The starting design is an antibody Fv that sits across the strands, loops and C-terminal helix of its target, a (2Fe-2S) ferredoxin domain-containing protein from a Planctomycetota bacterium.

Target: MTKLVYVCDGGDCAEKGSVELFETLRAKLAEIDPKEQRLRLRKYPCFGGCEHGINITVWPDRVFYSKITANDLDDVVDNIERDAPRIERLCGHVKPDVEEILWQMLDSPY

Starting design: VH: EVQLLESGGGLVQPGGSLRLSCAASGFTLSMLDMNWVRQAPGKGLEWVSSIDSNKGNTYYADSVKGRFTISRDNSKNTLYLQMNSLRAEDTAVYYCAGGFTPEVYRVWGQGTTVTVSS VL: DIQMTQSPSSLSASVGDRVTITCRSSQRDSIDFNWYQQKPGKAPKLLIFVTDFLRSGVPSRFRGSGSETDFTLTISGLQPEDSATYYCQQVDEDSSTFGGGTKVEIK

In silico complex, binder last:
Amino acid sequence: MTKLVYVCDGGDCAEKGSVELFETLRAKLAEIDPKEQRLRLRKYPCFGGCEHGINITVWPDRVFYSKITANDLDDVVDNIERDAPRIERLCGHVKPDVEEILWQMLDSPY
Amino acid sequence: EVQLLESGGGLVQPGGSLRLSCAASGFTLSMLDMNWVRQAPGKGLEWVSSIDSNKGNTYYADSVKGRFTISRDNSKNTLYLQMNSLRAEDTAVYYCAGGFTPEVYRVWGQGTTVTVSS
Amino acid sequence: DIQMTQSPSSLSASVGDRVTITCRSSQRDSIDFNWYQQKPGKAPKLLIFVTDFLRSGVPSRFRGSGSETDFTLTISGLQPEDSATYYCQQVDEDSSTFGGGTKVEIK
């Protein structure tokens, strides 16, 4: 099943290096899925989680990781590709109601 | 429930001005990239303008550059389109829409009608 | 400038038919297309995003596909409620472009 992987690109996330992190993640994902047949990497607005940025989310898995740095990316890729256990140190930083707004928008019915 | 509601449309003479409003409820407007899209009678959809959630950068279709201004007031959770130097070809239903712009317009208002006629 | 060619401009088909609508972009590296349905007097509704992801609640008879410059919307088993105008959309970094629309009518 194809997954959408989002990296936040809001102003505070960009100041923390989200542009460079996005490109690094793109390169790592291209090694395992060069035509994005299983994993599609995109950018999205930061929903008030910027103080906990950089954020990576995965849909439809409803994974929300925060405080991401380049050192985390191998673990993140393993989690996304292999359905490895969630990376607890990266979870729970953003308030549940902020996270729920993201899922409401991505899951919003026609 | 996430909703957008446009207002401010009406009949105006060529060369006149109007300001459209789009009130958002159920979400904070500045969280999303926001857009105006218009549809002339019997015609297709035409993107008009966008304001991004990042630094509030604004973008315009060539047909409206220099005449229209998109803005938002976060304290009122409202998006605006100031339309100046209106022309007959600006006659349309104007929608506000938002989502993961630039990619996806998930929420649309009902539209407000602008008629530019002598 | 991105130029979009959506075809056909209109079609008439029977309930149960398969219909296909295509969009072609002048930009070779187009990443994604979205599809919208619009019924008379109503705002457009997003049907399909990022080429082939169905929005929640969209009937499974709708399918998006395509890559690079050629993208399609397919309705397998057309229903009376599918009578509408359909628009594709491509979004650039600083602009957005809609196709010209395809009016689908039931015979």

Every structure here is predicted, and every outcome is inferred from those structures rather than measured. Binder residues are marked HC (heavy chain) or LC (light chain), and unmarked residues belong to the target. Numbering is sequential along each chain.

HC Met31, HC Leu32 and HC Phe100 gather around Phe47 and the helix's nonpolar side chains, while HC Arg106 lies against Met105 and Leu106. LC Phe49 and LC Phe53 cover Leu4 and Trp59. Salt bridges join LC Asp32 to Arg42 and LC Asp52 to Arg40, and LC Arg55 and LC Ser56 hold the target's tail, Ser108 to Tyr110. Each mutant is compared with the parent, the best design so far.

What does HC F27Y do?

Prediction: It is tolerated, without displacing the parent. The tyrosine reaches Ile101, where phenylalanine has no steady contact, and HC Asn54 gains a hydrogen bond to the Asp9 backbone. Lost packing elsewhere, against Met105 and Leu102, may offset this.

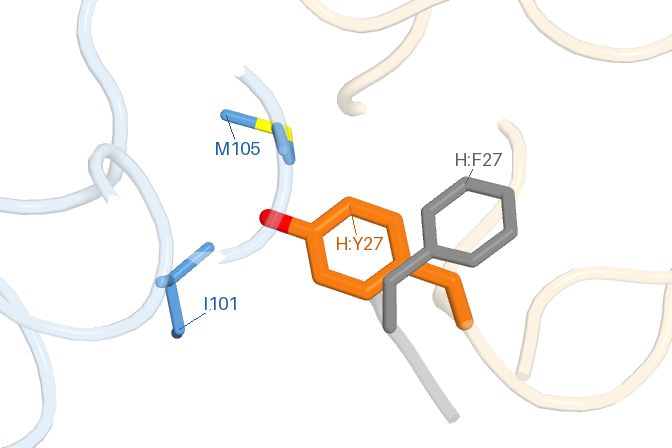
HC F27Y near Ile101 and Met105, with the old side chain gray, the new one orange and target residues blue. These views use one predicted model apiece and draw its polar contacts as dashes; the text goes by what most predictions agree on, which may be fewer bonds.

How does LC F53W fare?

Prediction: It comes out level, and the parent stays. The larger ring in CDR-L2 keeps Thr2, Leu4 and Trp59 and trades Arg40 for Lys3 and Pro60. Its extra reach apparently adds little.

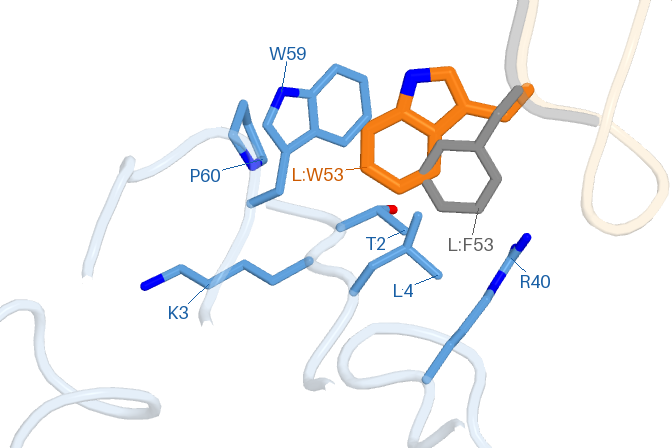
LC F53W among Thr2, Lys3, Leu4, Arg40, Trp59 and Pro60.

What about HC R106M with LC V50Q?

Prediction: Predicted affinity holds steady, and neither mutation is kept. HC Met106 still rests on Met105 but gives up the arginine's hydrogen bond and its contact with Leu106. LC Gln50 leaves Leu4 for Arg42, retaining the backbone hydrogen bond to Arg40, which needs no particular side chain.

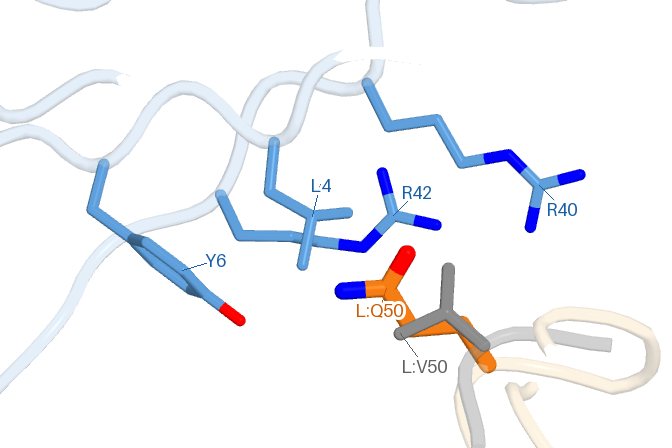
LC V50Q beside Leu4, Tyr6, Arg40 and Arg42.

What happens when LC F49I accompanies LC T51P?

Prediction: The pair is predicted to be very damaging and is dropped. No reliable bound arrangement emerges, so new contacts cannot be read. Removing the ring from Leu4 and Trp59 could be responsible, or proline could distort CDR-L2, although LC Thr51 has no steady target contact.

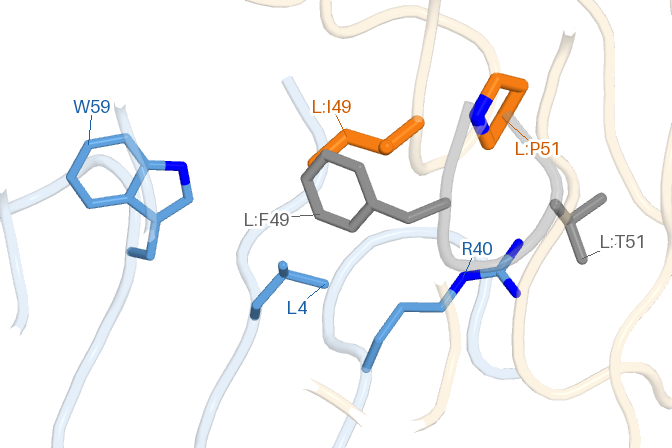
LC F49I and LC T51P with Leu4, Arg40 and Trp59.

How does LC R55E compare?

Prediction: It comes out far behind in the prediction, and the parent stays. The arginine hydrogen-bonds to Ser108 and lies along Pro109 and Tyr110, whereas the mutant cannot be placed with confidence. A shorter, negative side chain plausibly suits the target's C-terminus poorly.

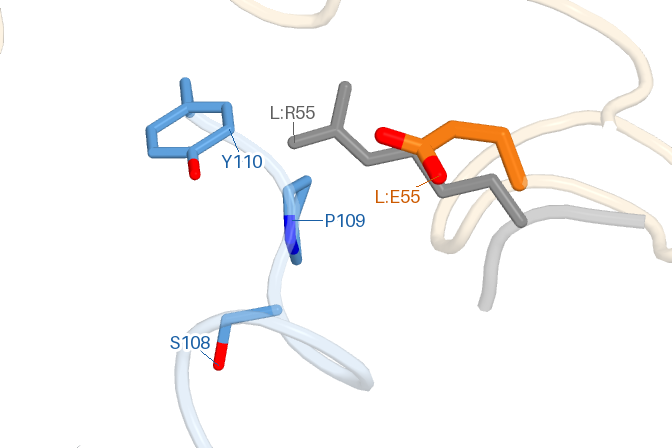
LC R55E with Ser108, Pro109 and Tyr110.

What follows from HC D33S plus HC N54G?

Prediction: Predicted affinity rises, and this mutant becomes the parent. HC position 33 only grazes Pro45 before and after, while HC position 54 shifts its faint contact from Gly10 and Gly11 to Cys46. These contacts do not explain the gain, and neither mutation can be credited alone.

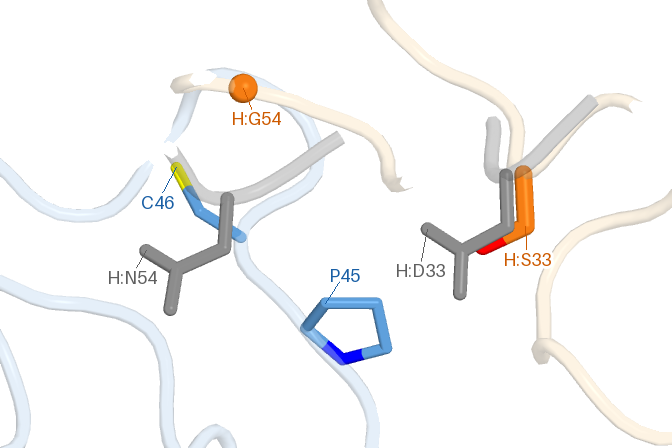
HC D33S and HC N54G near Pro45 and Cys46, with the old binder laid onto the new pose.

What do LC F49Q and LC S56N do together?

Prediction: The mutant is expected to be a much weaker binder and is discarded. LC Gln49 merely brushes Leu4 and Tyr6, where phenylalanine covers Leu4 and Trp59, and LC Val50 also loses Leu4. LC Asn56 keeps the backbone bond to Tyr110 and trades Pro109 for a hydrogen bond to the Asp107 backbone. Lost nonpolar cover is a likely cause, though it is not isolated.

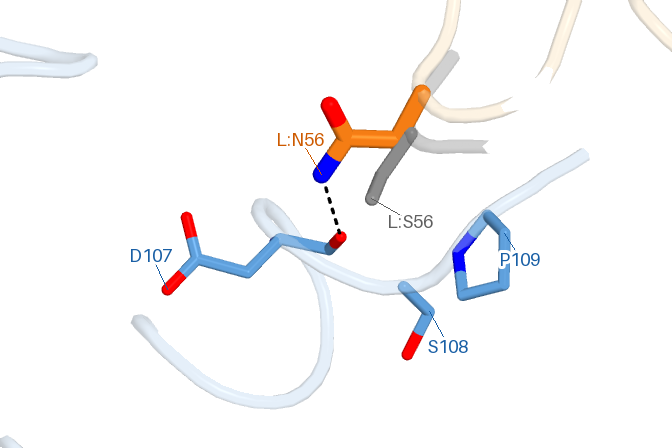
LC S56N beside Asp107, Ser108 and Pro109.

Where does LC F53I land?

Prediction: It comes out ahead in the prediction and is carried forward. Isoleucine keeps Thr2, Leu4 and Trp59 and lets go of Arg40. Since tryptophan brings no gain, a compact branched side chain may fit this patch better than a ring.

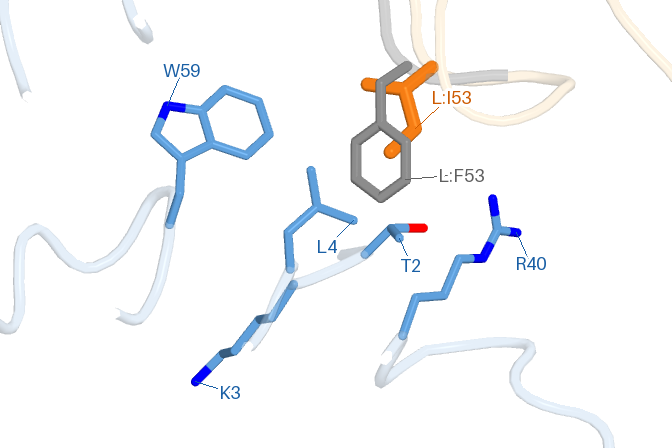
LC F53I among Thr2, Lys3, Leu4, Arg40 and Trp59.

What is the effect of LC I31E?

Prediction: It is predicted to be tolerated, but is not adopted. Isoleucine in CDR-L1 hardly reaches Arg42, while glutamate forms a salt bridge with it. The new charge also sits near Glu36, so repulsion may cancel the attraction.

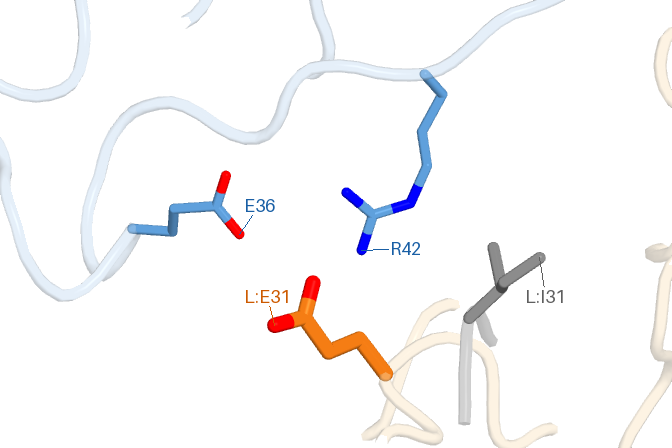
LC I31E near Glu36 and Arg42, with the old binder laid onto the new pose.

How does LC R55S fare?

Prediction: Predicted affinity falls sharply, so arginine stays. Serine only skims Ser108 and Tyr110, apparently too short to reproduce the hydrogen bonds and packing along the tail. New contacts between LC Ser56 and Asp107 do not make up the difference.

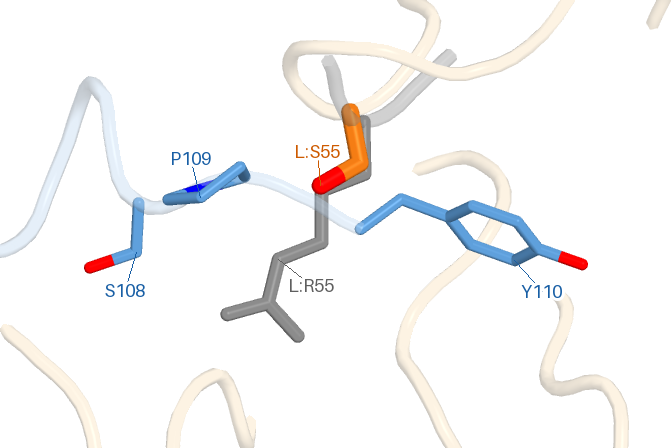
LC R55S with Ser108, Pro109 and Tyr110.

What about HC V107I with LC I53Y?

Prediction: This mutant comes out behind in the prediction and is set aside. HC position 107 touches Met105 either way. LC Tyr53 regains Arg40 and hydrogen-bonds to the Thr2 backbone, while HC Arg106 loses its bond to the Leu106 backbone. The result fits a preference for isoleucine at LC position 53, but either mutation could be responsible.

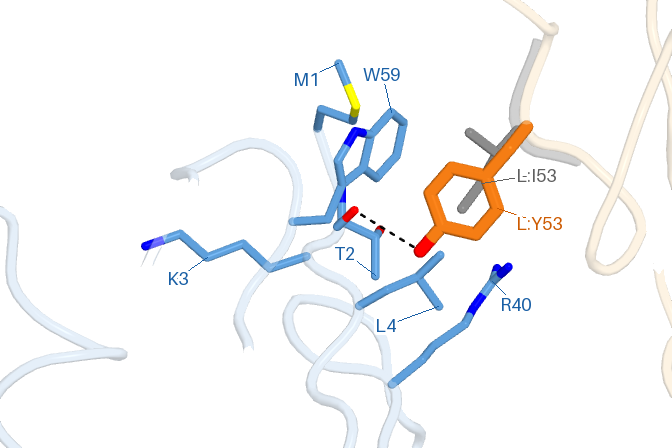
LC I53Y with Thr2, Leu4, Arg40, Trp59 and their neighbors.

What does HC S53A do?

Prediction: Predicted affinity is about unchanged, and the parent stays. This CDR-H2 position exchanges a hydrogen bond to the Cys46 backbone for nonpolar contact with Pro45, seemingly an even trade.

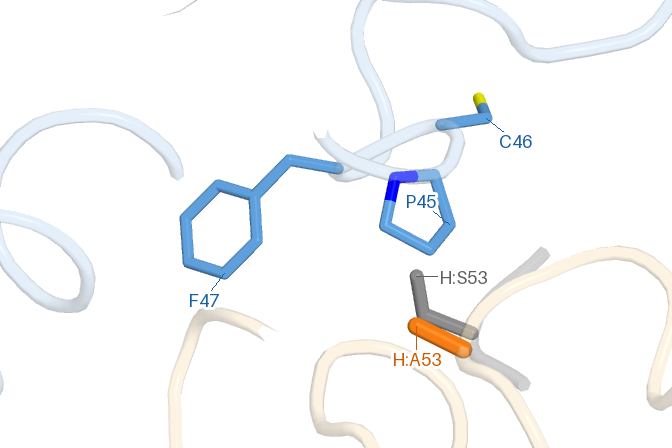
HC S53A beside Pro45, Cys46 and Phe47.

How do HC F27L and HC F100I fare together?

Prediction: They are predicted to be tolerated, and neither is kept. HC Leu27 settles against Ile101, which the phenylalanine only grazes. In CDR-H3, HC Ile100 keeps Phe47 and Leu102 and adds Met105, but loses Tyr6, Tyr44 and Leu106. This nonpolar surface seems to accept more than one shape.

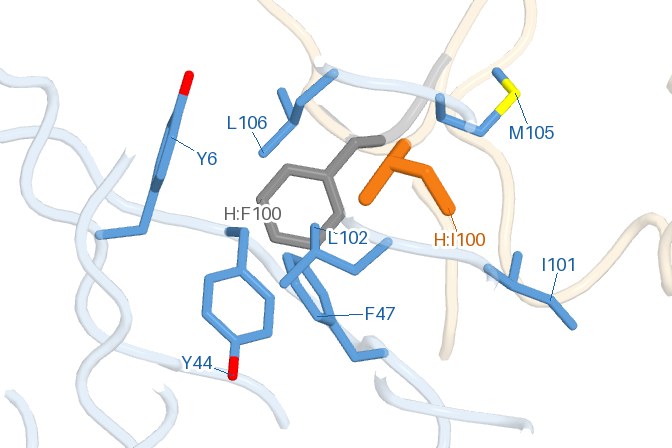
HC F100I among Tyr6, Tyr44, Phe47, Ile101, Leu102, Met105 and Leu106.

What happens with LC R55F?

Prediction: A weaker binder is expected, so the parent stays. The ring rests on Tyr110 but loses Pro109 and cannot supply the hydrogen bonds to Ser108. HC contacts also shift away from Phe47. Retaining Tyr110 may explain why the setback is smaller than with serine or glutamate.

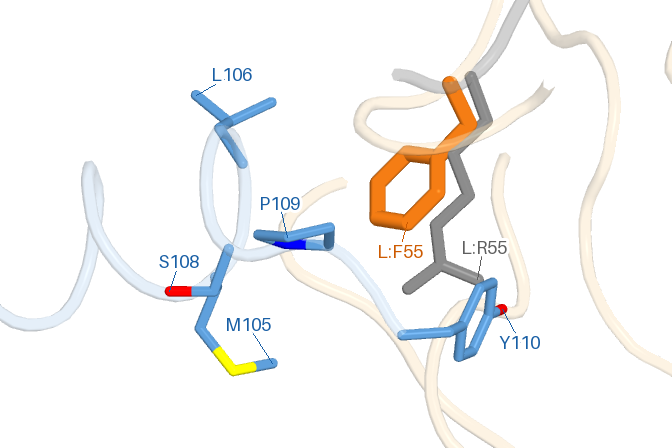
LC R55F with Met105, Leu106, Ser108, Pro109 and Tyr110.

What follows from HC L32N plus HC R106N?

Prediction: The combination is predicted to be damaging and is dropped. HC Asn32 scarcely meets Met105, which leucine presses against. HC Asn106 hydrogen-bonds to the Met105 backbone but loses the packing on Met105 and Leu106. Short polar groups probably cover this greasy helix poorly, though each mutation's share is unknown.

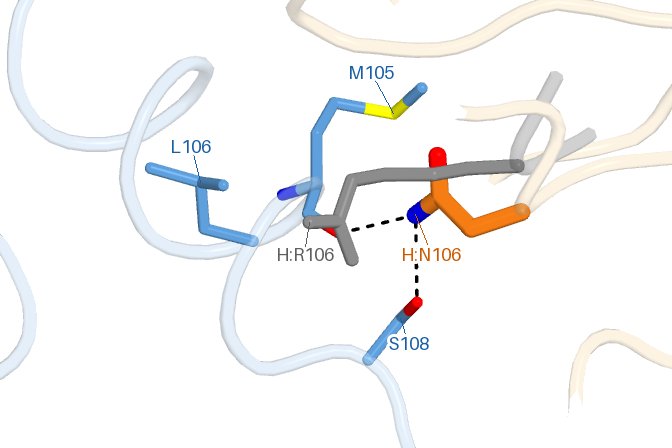
HC R106N near Met105, Leu106 and Ser108.

How does HC R106F compare?

Prediction: It is predicted to be advantageous and becomes the parent. Phenylalanine keeps Met105 and Leu106 while giving up the hydrogen bond to the Leu106 backbone. Nearby, HC Leu32 gains Ile101 and HC Phe100 trades Phe47 for Met105. An uncharged ring likely matches this nonpolar face better than arginine does.

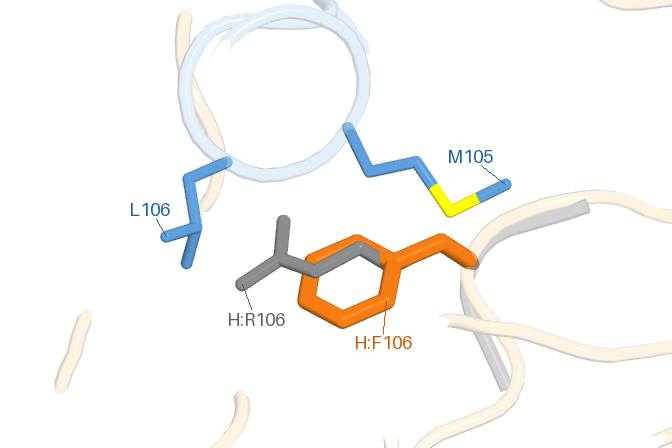
HC R106F beside Met105 and Leu106.

What do HC M31Q and HC F106M do together?

Prediction: Predicted affinity falls, and the parent stays. HC Met31 nestles against Phe47, Val98 and Ile101, which glutamine only brushes. HC Met106 still reaches Met105 and Leu106. The contacts point toward the polar glutamine, but losing the ring may also matter.

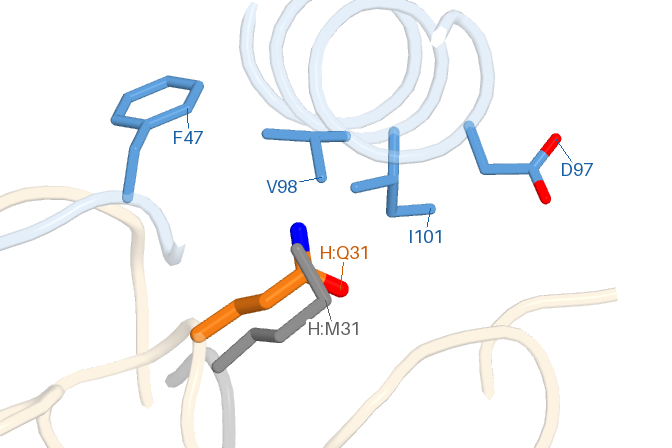
HC M31Q near Phe47, Asp97, Val98 and Ile101.

Which design is best overall?

It carries HC D33S, HC N54G, HC R106F and LC F53I. It comes out far ahead of the start in the prediction, with a confidently modelled interface.

Final design: VH: EVQLLESGGGLVQPGGSLRLSCAASGFTLSMLSMNWVRQAPGKGLEWVSSIDSGKGNTYYADSVKGRFTISRDNSKNTLYLQMNSLRAEDTAVYYCAGGFTPEVYFVWGQGTTVTVSS VL: DIQMTQSPSSLSASVGDRVTITCRSSQRDSIDFNWYQQKPGKAPKLLIFVTDILRSGVPSRFRGSGSETDFTLTISGLQPEDSATYYCQQVDEDSSTFGGGTKVEIK

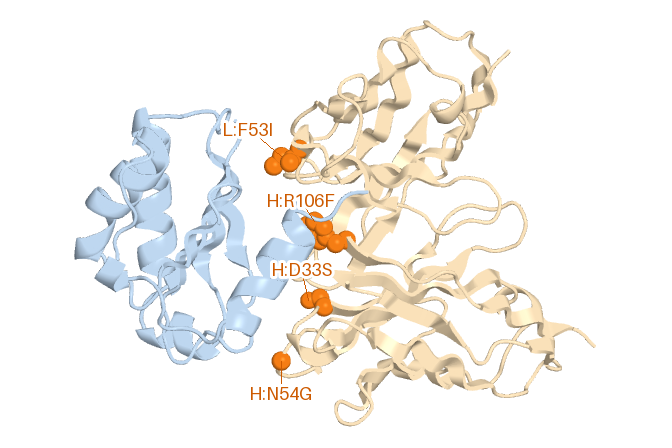
The whole final complex, with the target pale blue, the binder pale orange and side chains that differ from the start as orange spheres.

What does this target want from a binder?

The predictions favor nonpolar cover from Val98 to Leu106 and around Tyr44 and Phe47, supplied by HC Met31, HC Leu32, HC Phe100 and HC Phe106. Around Leu4, they favor aromatic LC Phe49 beside compact LC Ile53. At the tail, LC Arg55, which both packs and hydrogen-bonds, outperforms every replacement tried. Small HC Ser33 and HC Gly54 are favored as a pair. The salt bridges from LC Asp32 and LC Asp52 persist, but their importance is untested.

The predictions argue against replacing LC Arg55 and, on evidence from paired mutations only, against replacing LC Phe49 or putting polar amides against the nonpolar helix face. An added hydrogen bond or salt bridge does not by itself ensure higher predicted affinity.